The target, an RNA-binding protein from Peptococcus: MTVLTKKQIKGLRKMAQTTKGTVQVGKSGVTDGTLINLNEALLAHELVKVTVLKNSTDAIGDIAEALADASEAVLVQVIGRQIVLYKQNPDKPFIELADL

The starting antibody Fv: VH: EVQLVESGGGLVQPGGSLRLSCAASGFTFDYRSMNWVRQAPGKGLEWVSYINWDGNEIYYADSVKGRFTISRDNAKNSLYLQMNSLRAEDTAVYYCARIRYPPGYFPLAHLFGYWGQGTLVTVSS VL: DIVMTQSPLSLPVTPGEPASISCRSSQSLLSSNGNNYLDWYLQKPGQSPQLLIYLASNRASGVPDRFSGSGSGTDFTLKISRVEAEDVGVYYCMQSLGPYTFGQGTRLEIK

Here is the predicted structure of the unmutated complex.
């Protein structure tokens, strides 16, 4: 369980500006498939951008909070329909938190 | 570990004002909706107010509408409740509370999974 | 607002015996997605409330399997198969379909 400082969050938000969306939420909302894809992406990249497609009817804030709770990730940013989550890989951390 | 710590309670006369604070730690406060829930002595729980993550959606229970103002300062990880025109029936322990979503989730259910210890407000002559 | 009504309001129980708490809502809590937006909380003496059951029948993490929830629509029940001393406290149902409202509470006490 990772507790991030305000400085570390700010650093992650800067990195997220160039992070491509690799996980999508569509009209079916948050599904088991969504969570599987998100958890795989978090293990591979630690910092993940989720795109909520326009055909989704759920509130973006609810989706963001639910994804963070379900994946045990840090909710880093919500801008428009983009949700940024961070989870340190427990075995092979990639992002150096000290450098943020 | 999620922690919520309320402060600012005390004794106040009817018609008076008080400002409650809730200090949050152990999670990214900036993007979490927050709530106030109160409990009158020896009575049940009553939801008071909600604020979403950026402060653009705010709701109040009818019993406090127009007298209480919820606000947040995301830079300070803090939630506030400004209470004006206080009445005897506002006497309660005030909790700040955060929603937790079900694990392995669907549907999007709002569960009060995290509560502070509460702060007592007493409105009495 | 949706009114939540609990019974009984006071429930003395001998340890090892079952307990049952009823909760009724003024409107159906069954959503079009097939889920009932009804949760149960326990407030132990001197503590903040804690979640026990969510969406009528799902136990929260760490909650013993002697607790179970059932019901649909407007009528819901929390059951404890064998009451233990640590179960003392006030039990609340809450609905989250509309603006959140709680039942009055059921005080469970050991005889």
């Amino acid at each position: 369980m990772t507790v991030l400082t305000k400085k570390q969050i700010k650093g992650l938000r800067k990195m997220a500006q160039t992070t491509k969306g690799t996980v999508q939420v569509g009209k079916s909302g948050v599904t088991d498939g969504t969570l599987i894809n998100l958890n795989e992406a978090l293990l591979a990249h630690e910092l993940v951008k989720v795109t909520v497609l326009k055909n989704s009817t759920d509130a973006i804030g609810d989706i963001a909070e639910a994804l963070a709770d379900a994946s045990e990730a840090v909710l880093v940013q919500v801008i428009g329909r983009q949700i940024v989550l961070y989870k340190q890989n427990p075995d092979k951390p990639f992002i150096e938190l000290a450098d943020l | 570990e999620v922690q919520l710590v309320e402060s600012g309670g005390g004794l106040v006369q009817p018609g008076g004002s008080l400002r409650l604070s809730c200090a949050a730690s152990g999670f990214t406060f900036d993007y979490r909706s927050m709530n106030w829930v109160r409990q009158a002595p020896g009575k049940g729980l009553e939801w008071v107010s909600y604020i979403n993550w950026d402060g653009n959606e705010i709701y109040y229970a009818d019993s406090v509408k127009g007298r209480f103002t919820i606000s947040r300062d995301n830079a300070k990880n803090s939630l506030y409740l400004q209470m004006n025109s206080l009445r005897a029936e506002d006497t309660a322990v005030y909790y700040c509370a955060r929603i937790r979503y079900p694990p392995g989730y669907f549907p999007l259910a709002h569960l009060f999974g995290y509560w502070g210890q509460g702060t007592l407000v007493t409105v009495s002559s | 607002d949706i009114v939540m009504t609990q019974s009984p309001l006071s429930l003395p129980v001998t340890p090892g015996e079952p307990a049952s708490i009823s909760c009724r809502s003024s409107q159906s809590l069954l959503s079009s997605n097939g889920n009932n937006y009804l949760d149960w909380y326990l407030q132990k003496p001197g503590q903040s409330p804690q979640l026990l059951i969510y969406l009528a029948s799902n136990r929260a993490s760490g909650v013993p399997d002697r607790f179970s929830g059932s019901g649909s629509g407007t009528d819901f029940t929390l059951k404890i198969s064998r009451v233990e001393a640590e179960d003392v406290g006030v039990y609340y149902c809450m609905q989250s379909l509309g603006p959140y409202t709680f039942g009055q509470g059921t005080r469970l006490e050991i005889k």

The site centred on an acidic target helix carrying D62, E65 and D69, which met VH R32 and S33 from CDR-H1 and VH R98, Y101, L108 and H110 from CDR-H3. VH Y31 lay along the target strand from L75 to V78, while VH D30 paired with target K6 and R13 on another helix.

Residues are numbered sequentially along each chain. Every structure, gain, loss and neutral result here was computed rather than measured. Each step began from the best design so far, the template.

## Step 1: VH H110R and VL N35I

The predicted outcome of VH H110R with VL N35I was no real change in binding. Arginine turned the histidine's hydrogen bond to target D62 into a salt bridge, with no evident benefit to the pair. VL position 35, in CDR-L1, made no lasting contact either way. The template stayed as it was.

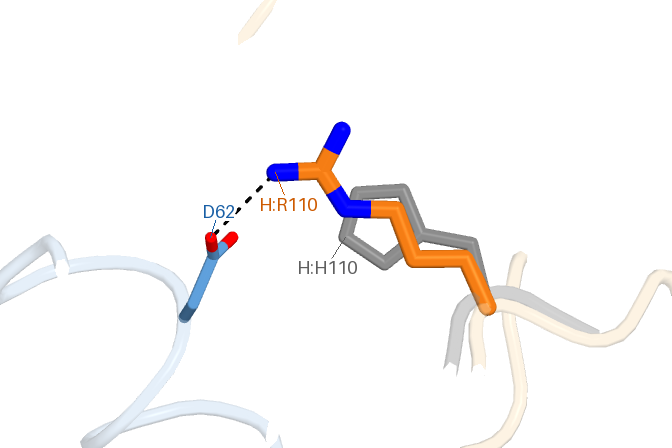
VH H110R beside target D62, with the old side chain gray, the new one orange and target residues blue. These views use one predicted model apiece and draw its polar contacts as dashes; the discussion ignores those that don't recur across predictions.

## Step 2: VH D30Y and R32N

When VH D30Y and R32N were introduced, the modelled complex was far weaker, and the variant could not be placed reliably. In the template, VH D30 had formed salt bridges with target K6 and R13, and VH R32 with target E65 and D69. Removing both complementary charges probably unmoored CDR-H1, and neither substitution was kept.

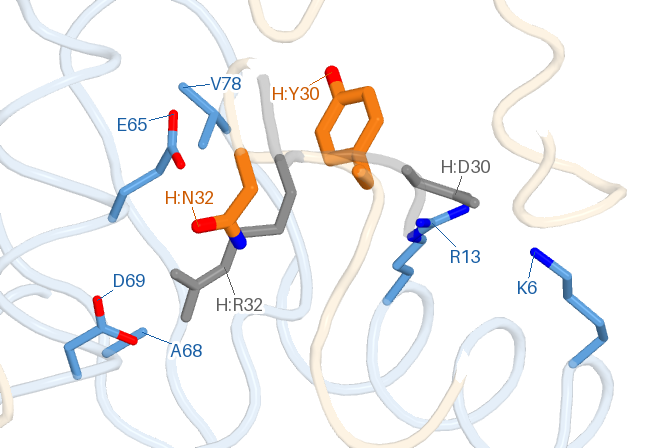
VH D30Y and R32N laid onto the template's pose, near target K6, R13, E65 and D69.

## Step 3: VH Y101R and Y105F

With VH Y101R and Y105F, we saw looser predicted binding. Arginine formed salt bridges with target D62 and E65 but lost the tyrosine's packing against D69, while VH position 105 stayed peripheral. This stretch of helix may suit a ring better than a flexible cation, despite its acidity. Both substitutions were dropped.

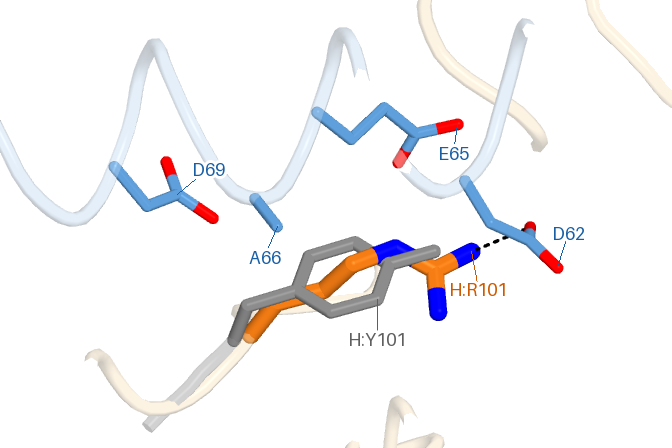
VH Y101R with target D62, E65, A66 and D69.

## Step 4: VH Y31H and G104T

With VH Y31H and G104T engineered in, the Fv was predicted to be a far looser partner, with no dependable binding geometry. Histidine may have covered target L75 to V78 less well than tyrosine. Alternatively, threonine may have strained CDR-H3 where glycine had only grazed target D32 and L35. The template stood.

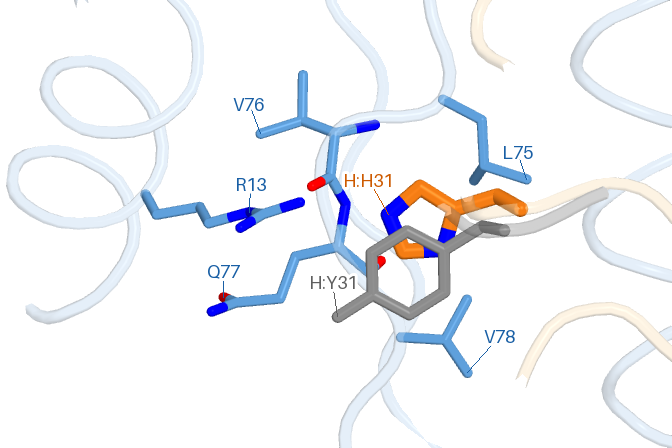
VH Y31H laid onto the template's pose, beside target R13 and L75 to V78.

## Step 5: VH T28S and S33G

The VH T28S and S33G changes seemed to hurt predicted binding. VH S28 gained a hydrogen bond to the backbone of target L75, which threonine had only brushed. Glycine kept the backbone bond to target E65 but lost the hydroxyl's, and VH H110 lost its bond to target D62. The losses apparently outweighed the gain, and the pair was discarded.

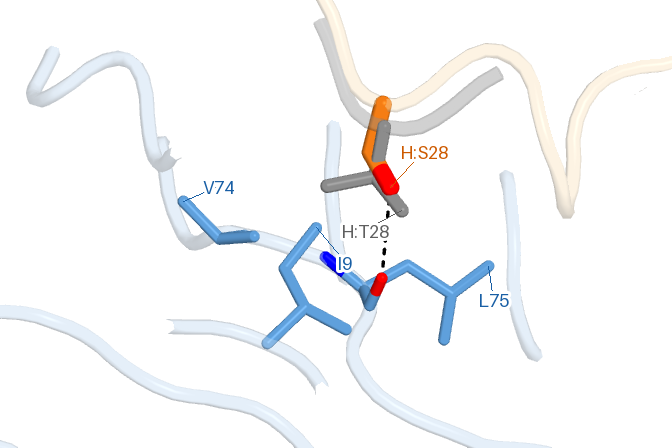
VH T28S with target I9, V74 and L75.

## Step 6: VH S33G and R98M

The outcome of VH S33G with R98M was a computed loss of binding. The serine's side-chain bond to target E65 went again, and neutral methionine offered nothing in place of the arginine's salt bridge to target D69. Either loss could have loosened the hold on the acidic helix, and neither substitution went forward.

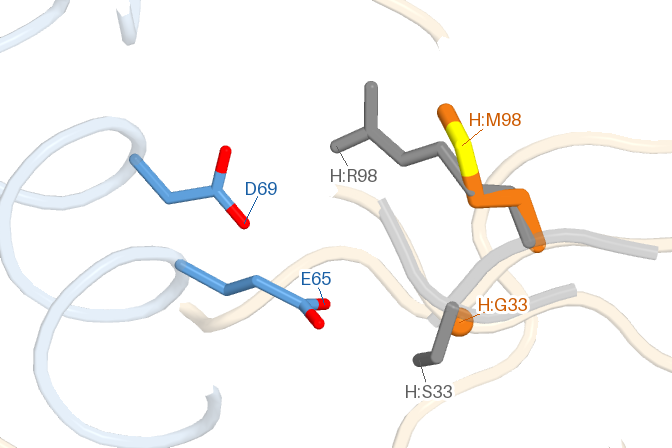
VH S33G and R98M with target E65 and D69.

## Step 7: VH S33R and F106Y

When VH S33R and F106Y were introduced, the modelled complex was about as tight as before. Arginine traded the serine's side-chain hydrogen bond for salt bridges to target D62 and E65. Tyrosine settled against target V30 and A66, where phenylalanine had made little contact, and VH Y31 and W53 gained hydrogen bonds. The cost of burying polar groups may have offset these additions. The template was unchanged.

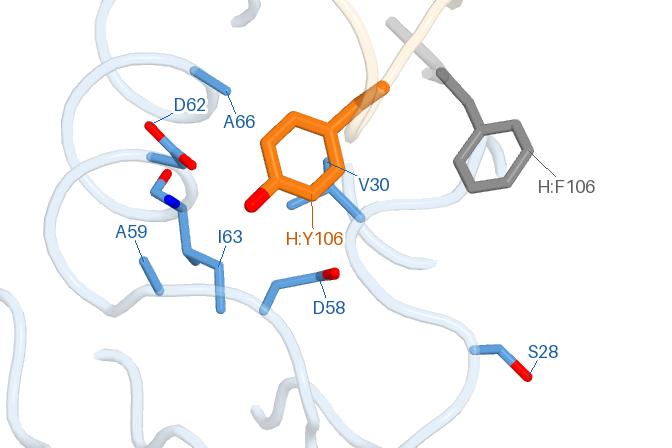
VH F106Y with target residues including V30, I63 and A66.

## Step 8: VH Y101F and P107V

On introducing VH Y101F and P107V, we saw tighter predicted binding. Phenylalanine gave up the contacts with target D62 but kept its ring against E65, A66 and D69. Valine just reached target A66, whereas proline had made no stable contact.

Nearby, VH G104 gained a backbone-to-backbone hydrogen bond with target A70, and VH F106 closed onto target I63 and A66. CDR-H3 seemed to have reseated on the helix, though neither substitution could be credited alone. This variant became the template.

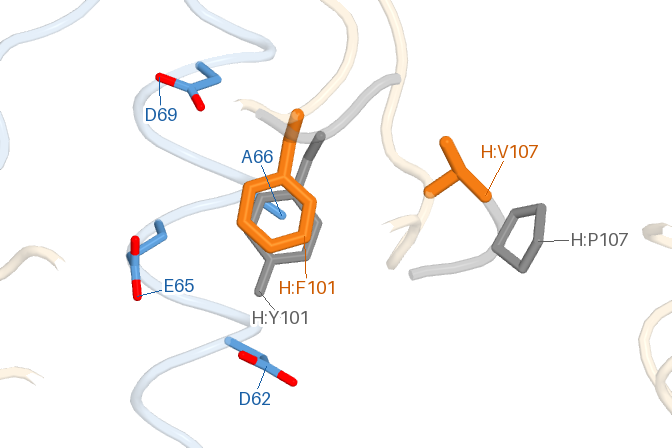
VH Y101F and P107V with target D62, E65, A66 and D69.

## Step 9: VH G26F and F101M

Engineering in VH G26F and F101M gave the target a looser predicted partner. VH F26 rested against target V3, which glycine had scarcely reached, but methionine lost the ring's contact with target E65. That again suggested a preference for an aromatic at VH position 101. The pair was set aside.

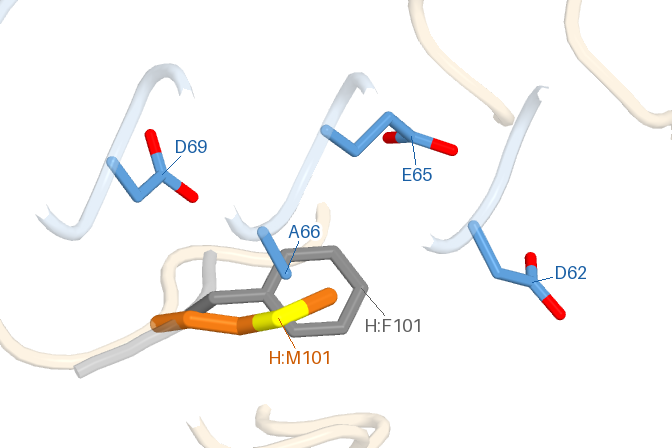
VH F101M with target D62, E65, A66 and D69.

## Step 10: VH R98F and F101T

The VH R98F and F101T changes seemed to hurt badly in the prediction. VH position 98 lost its salt bridge to target D69, and the small threonine covered target A66 but no longer E65 or D69. New packing between VH R100 and target D69 evidently fell short of compensating, so the template stood.

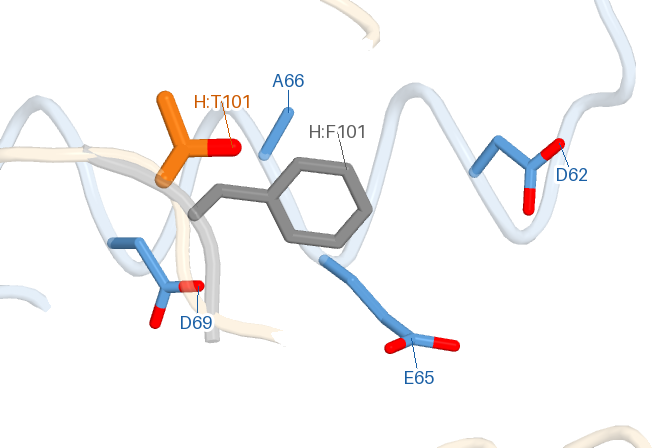
VH F101T with target D62, E65, A66 and D69.

## Step 11: VH S33N and F106Y

The outcome of VH S33N with F106Y was a large predicted loss of binding, leaving no trustworthy placement. VH F106Y had been tolerated in step 7, but the phenylalanine now sat against target V30, I63, A66 and L67, a nonpolar patch where a hydroxyl might be costly. Asparagine could also have disturbed the serine's bonds to target E65. Neither was retained.

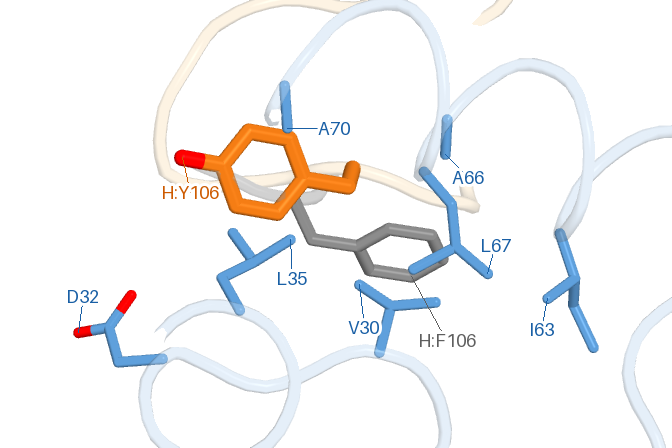
VH F106Y with target residues including V30, I63, A66 and L67.

## Step 12: VH F101Y and L108Q

When VH F101Y and L108Q were introduced, the computed complex was far weaker. Tyrosine regained its hydrogen bond to target D62, while glutamine exchanged leucine's packing against target D58 and D62 for a hydrogen bond to D58. VH G104 lost target A70, and VH F106 lost target V30 and I63. The new polar bonds apparently came at the expense of the loop's seating, and the pair was dropped.

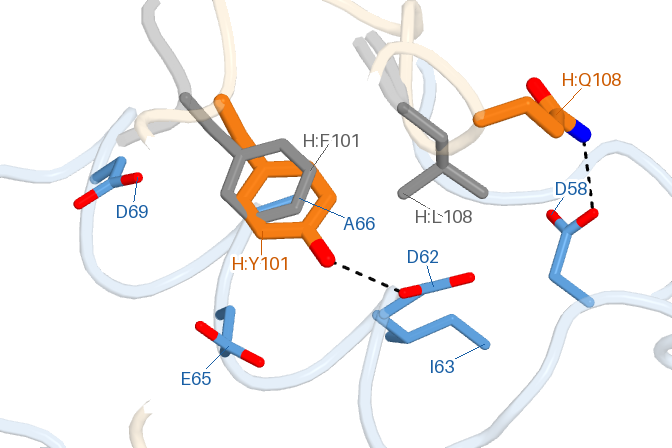
VH F101Y and L108Q with target residues including D58, D62 and I63.

## Step 13: VH Y31D and Y105V

With VH Y31D and Y105V, we saw far looser predicted binding and no well-defined complex. Aspartate put a short, charged side chain where a ring had covered target L75 to V78. That seemed the likelier cause, since VH Y105 had only skimmed target L35 and A70. The template kept both tyrosines.

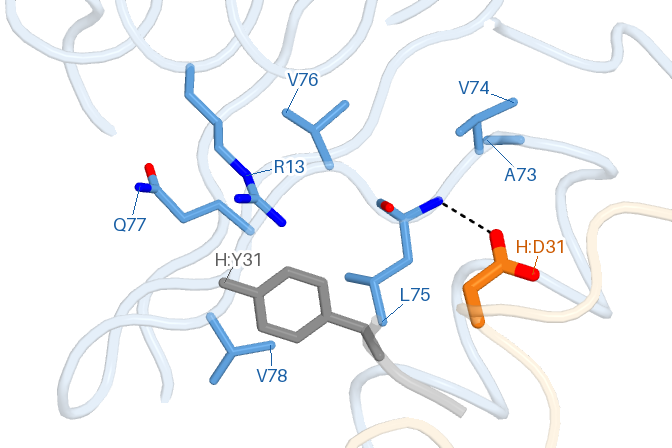
VH Y31D with target R13 and A73 to V78.

## Step 14: VH P103I and G104A

With VH P103I and G104A built in, the Fv was modelled as a looser partner. Isoleucine, like proline, made only glancing contact, and alanine lost the backbone bond to target A70, although VH L108 gained target I63. Proline and glycine may have shaped the turn that presented that bond, and both stayed in the template.

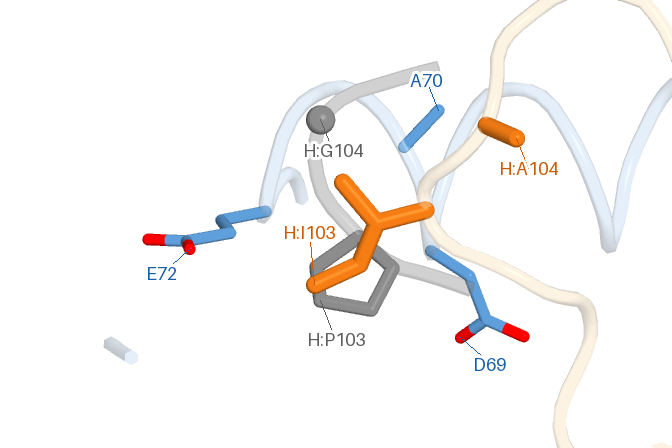
VH P103I and G104A with target D69, A70 and E72.

## Step 15: VH T28V and W53Y

The VH T28V and W53Y changes seemed to help predicted binding. Valine, with a methyl in place of threonine's hydroxyl, kept target I9 and added V74, plausibly a better match for those aliphatic neighbours. In CDR-H2, tyrosine kept tryptophan's contact with target V78 and added G61. Either could have contributed, and both entered the template.

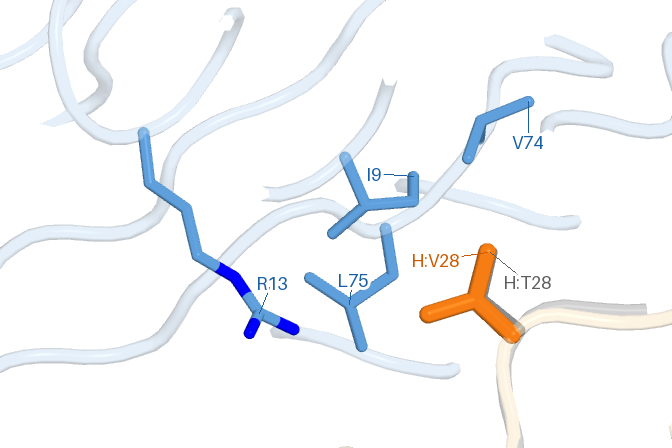
VH T28V with target I9, R13, V74 and L75.

## Step 16: VH D30N and H110S

The outcome of VH D30N with H110S was a large computed loss of binding, and the variant's position was uncertain. Asparagine lacked the charge that had paired with target K6 and R13, and serine was probably too short to replace histidine against target D62. Both substitutions were discarded.

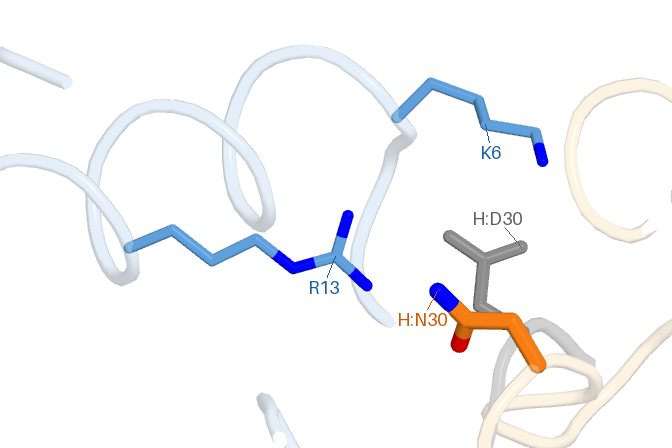
VH D30N laid onto the template's pose, beside target K6 and R13.

## Step 17: VH R100S and H110K

When VH R100S and H110K were introduced, the predicted complex was tighter. Lysine replaced histidine's hydrogen bond and packing at target D62 with a salt bridge. Serine, like the arginine before it, only grazed target D69, and VH R32 lost its salt bridge to target E65. A similar bridge to D62 had brought no gain in step 1, so the contacts did not fully explain the result. Both substitutions were kept.

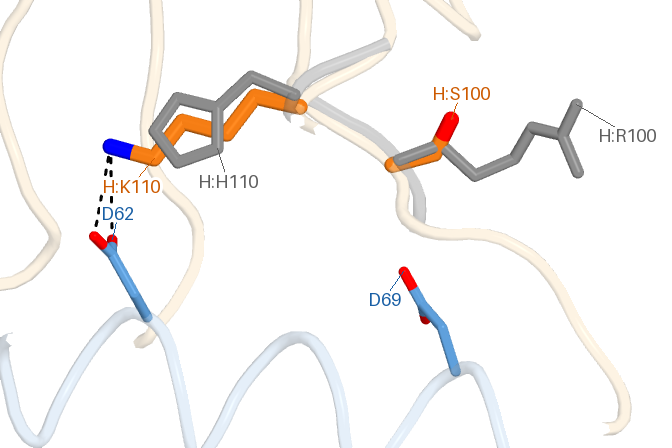
VH H110K and R100S with target D62 and D69.

## The resulting design

The best design carried VH T28V, W53Y, R100S, Y101F, P107V and H110K, with VL unchanged. It was predicted to bind far better than the start, through a confidently modelled interface.

Its sequence: VH: EVQLVESGGGLVQPGGSLRLSCAASGFVFDYRSMNWVRQAPGKGLEWVSYINYDGNEIYYADSVKGRFTISRDNAKNSLYLQMNSLRAEDTAVYYCARISFPPGYFVLAKLFGYWGQGTLVTVSS VL: DIVMTQSPLSLPVTPGEPASISCRSSQSLLSSNGNNYLDWYLQKPGQSPQLLIYLASNRASGVPDRFSGSGSGTDFTLKISRVEAEDVGVYYCMQSLGPYTFGQGTRLEIK

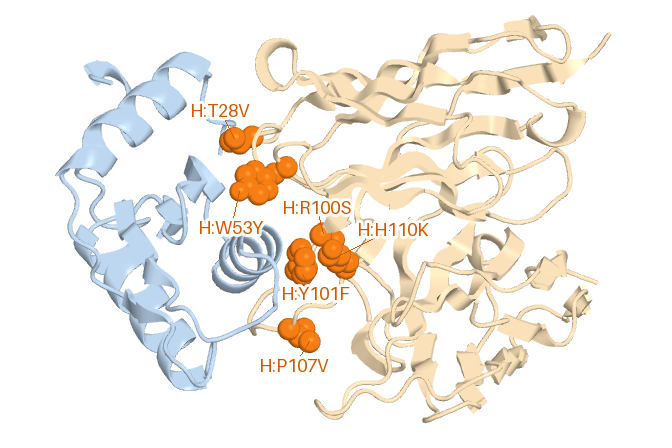
The whole final complex, with the target pale blue, the binder pale orange and side chains that differ from the start as orange spheres.

Because substitutions came in pairs, preferences at single positions remained inferences. The predictions favored matched charges: acidic VH D30 opposite target K6 and R13, basic VH R32 and R98 at target D69, and VH K110 at target D62. VH S33 supplied hydrogen bonds to target E65, as framework VH N74 and N77 did to target K6.

They also favored rings at VH Y31 and Y53 by the target strand, aliphatic VH V28 against target I9, and nonpolar VH F101, F106 and L108 along the acidic helix, with VH G104 free to bond to target A70. They disfavored designs that neutralized VH D30 or R98, replaced the rings at VH positions 31 or 101 with smaller or flexible side chains, stripped VH S33 to glycine, enlarged VH G104, or gave up CDR-H3 packing for extra polar bonds.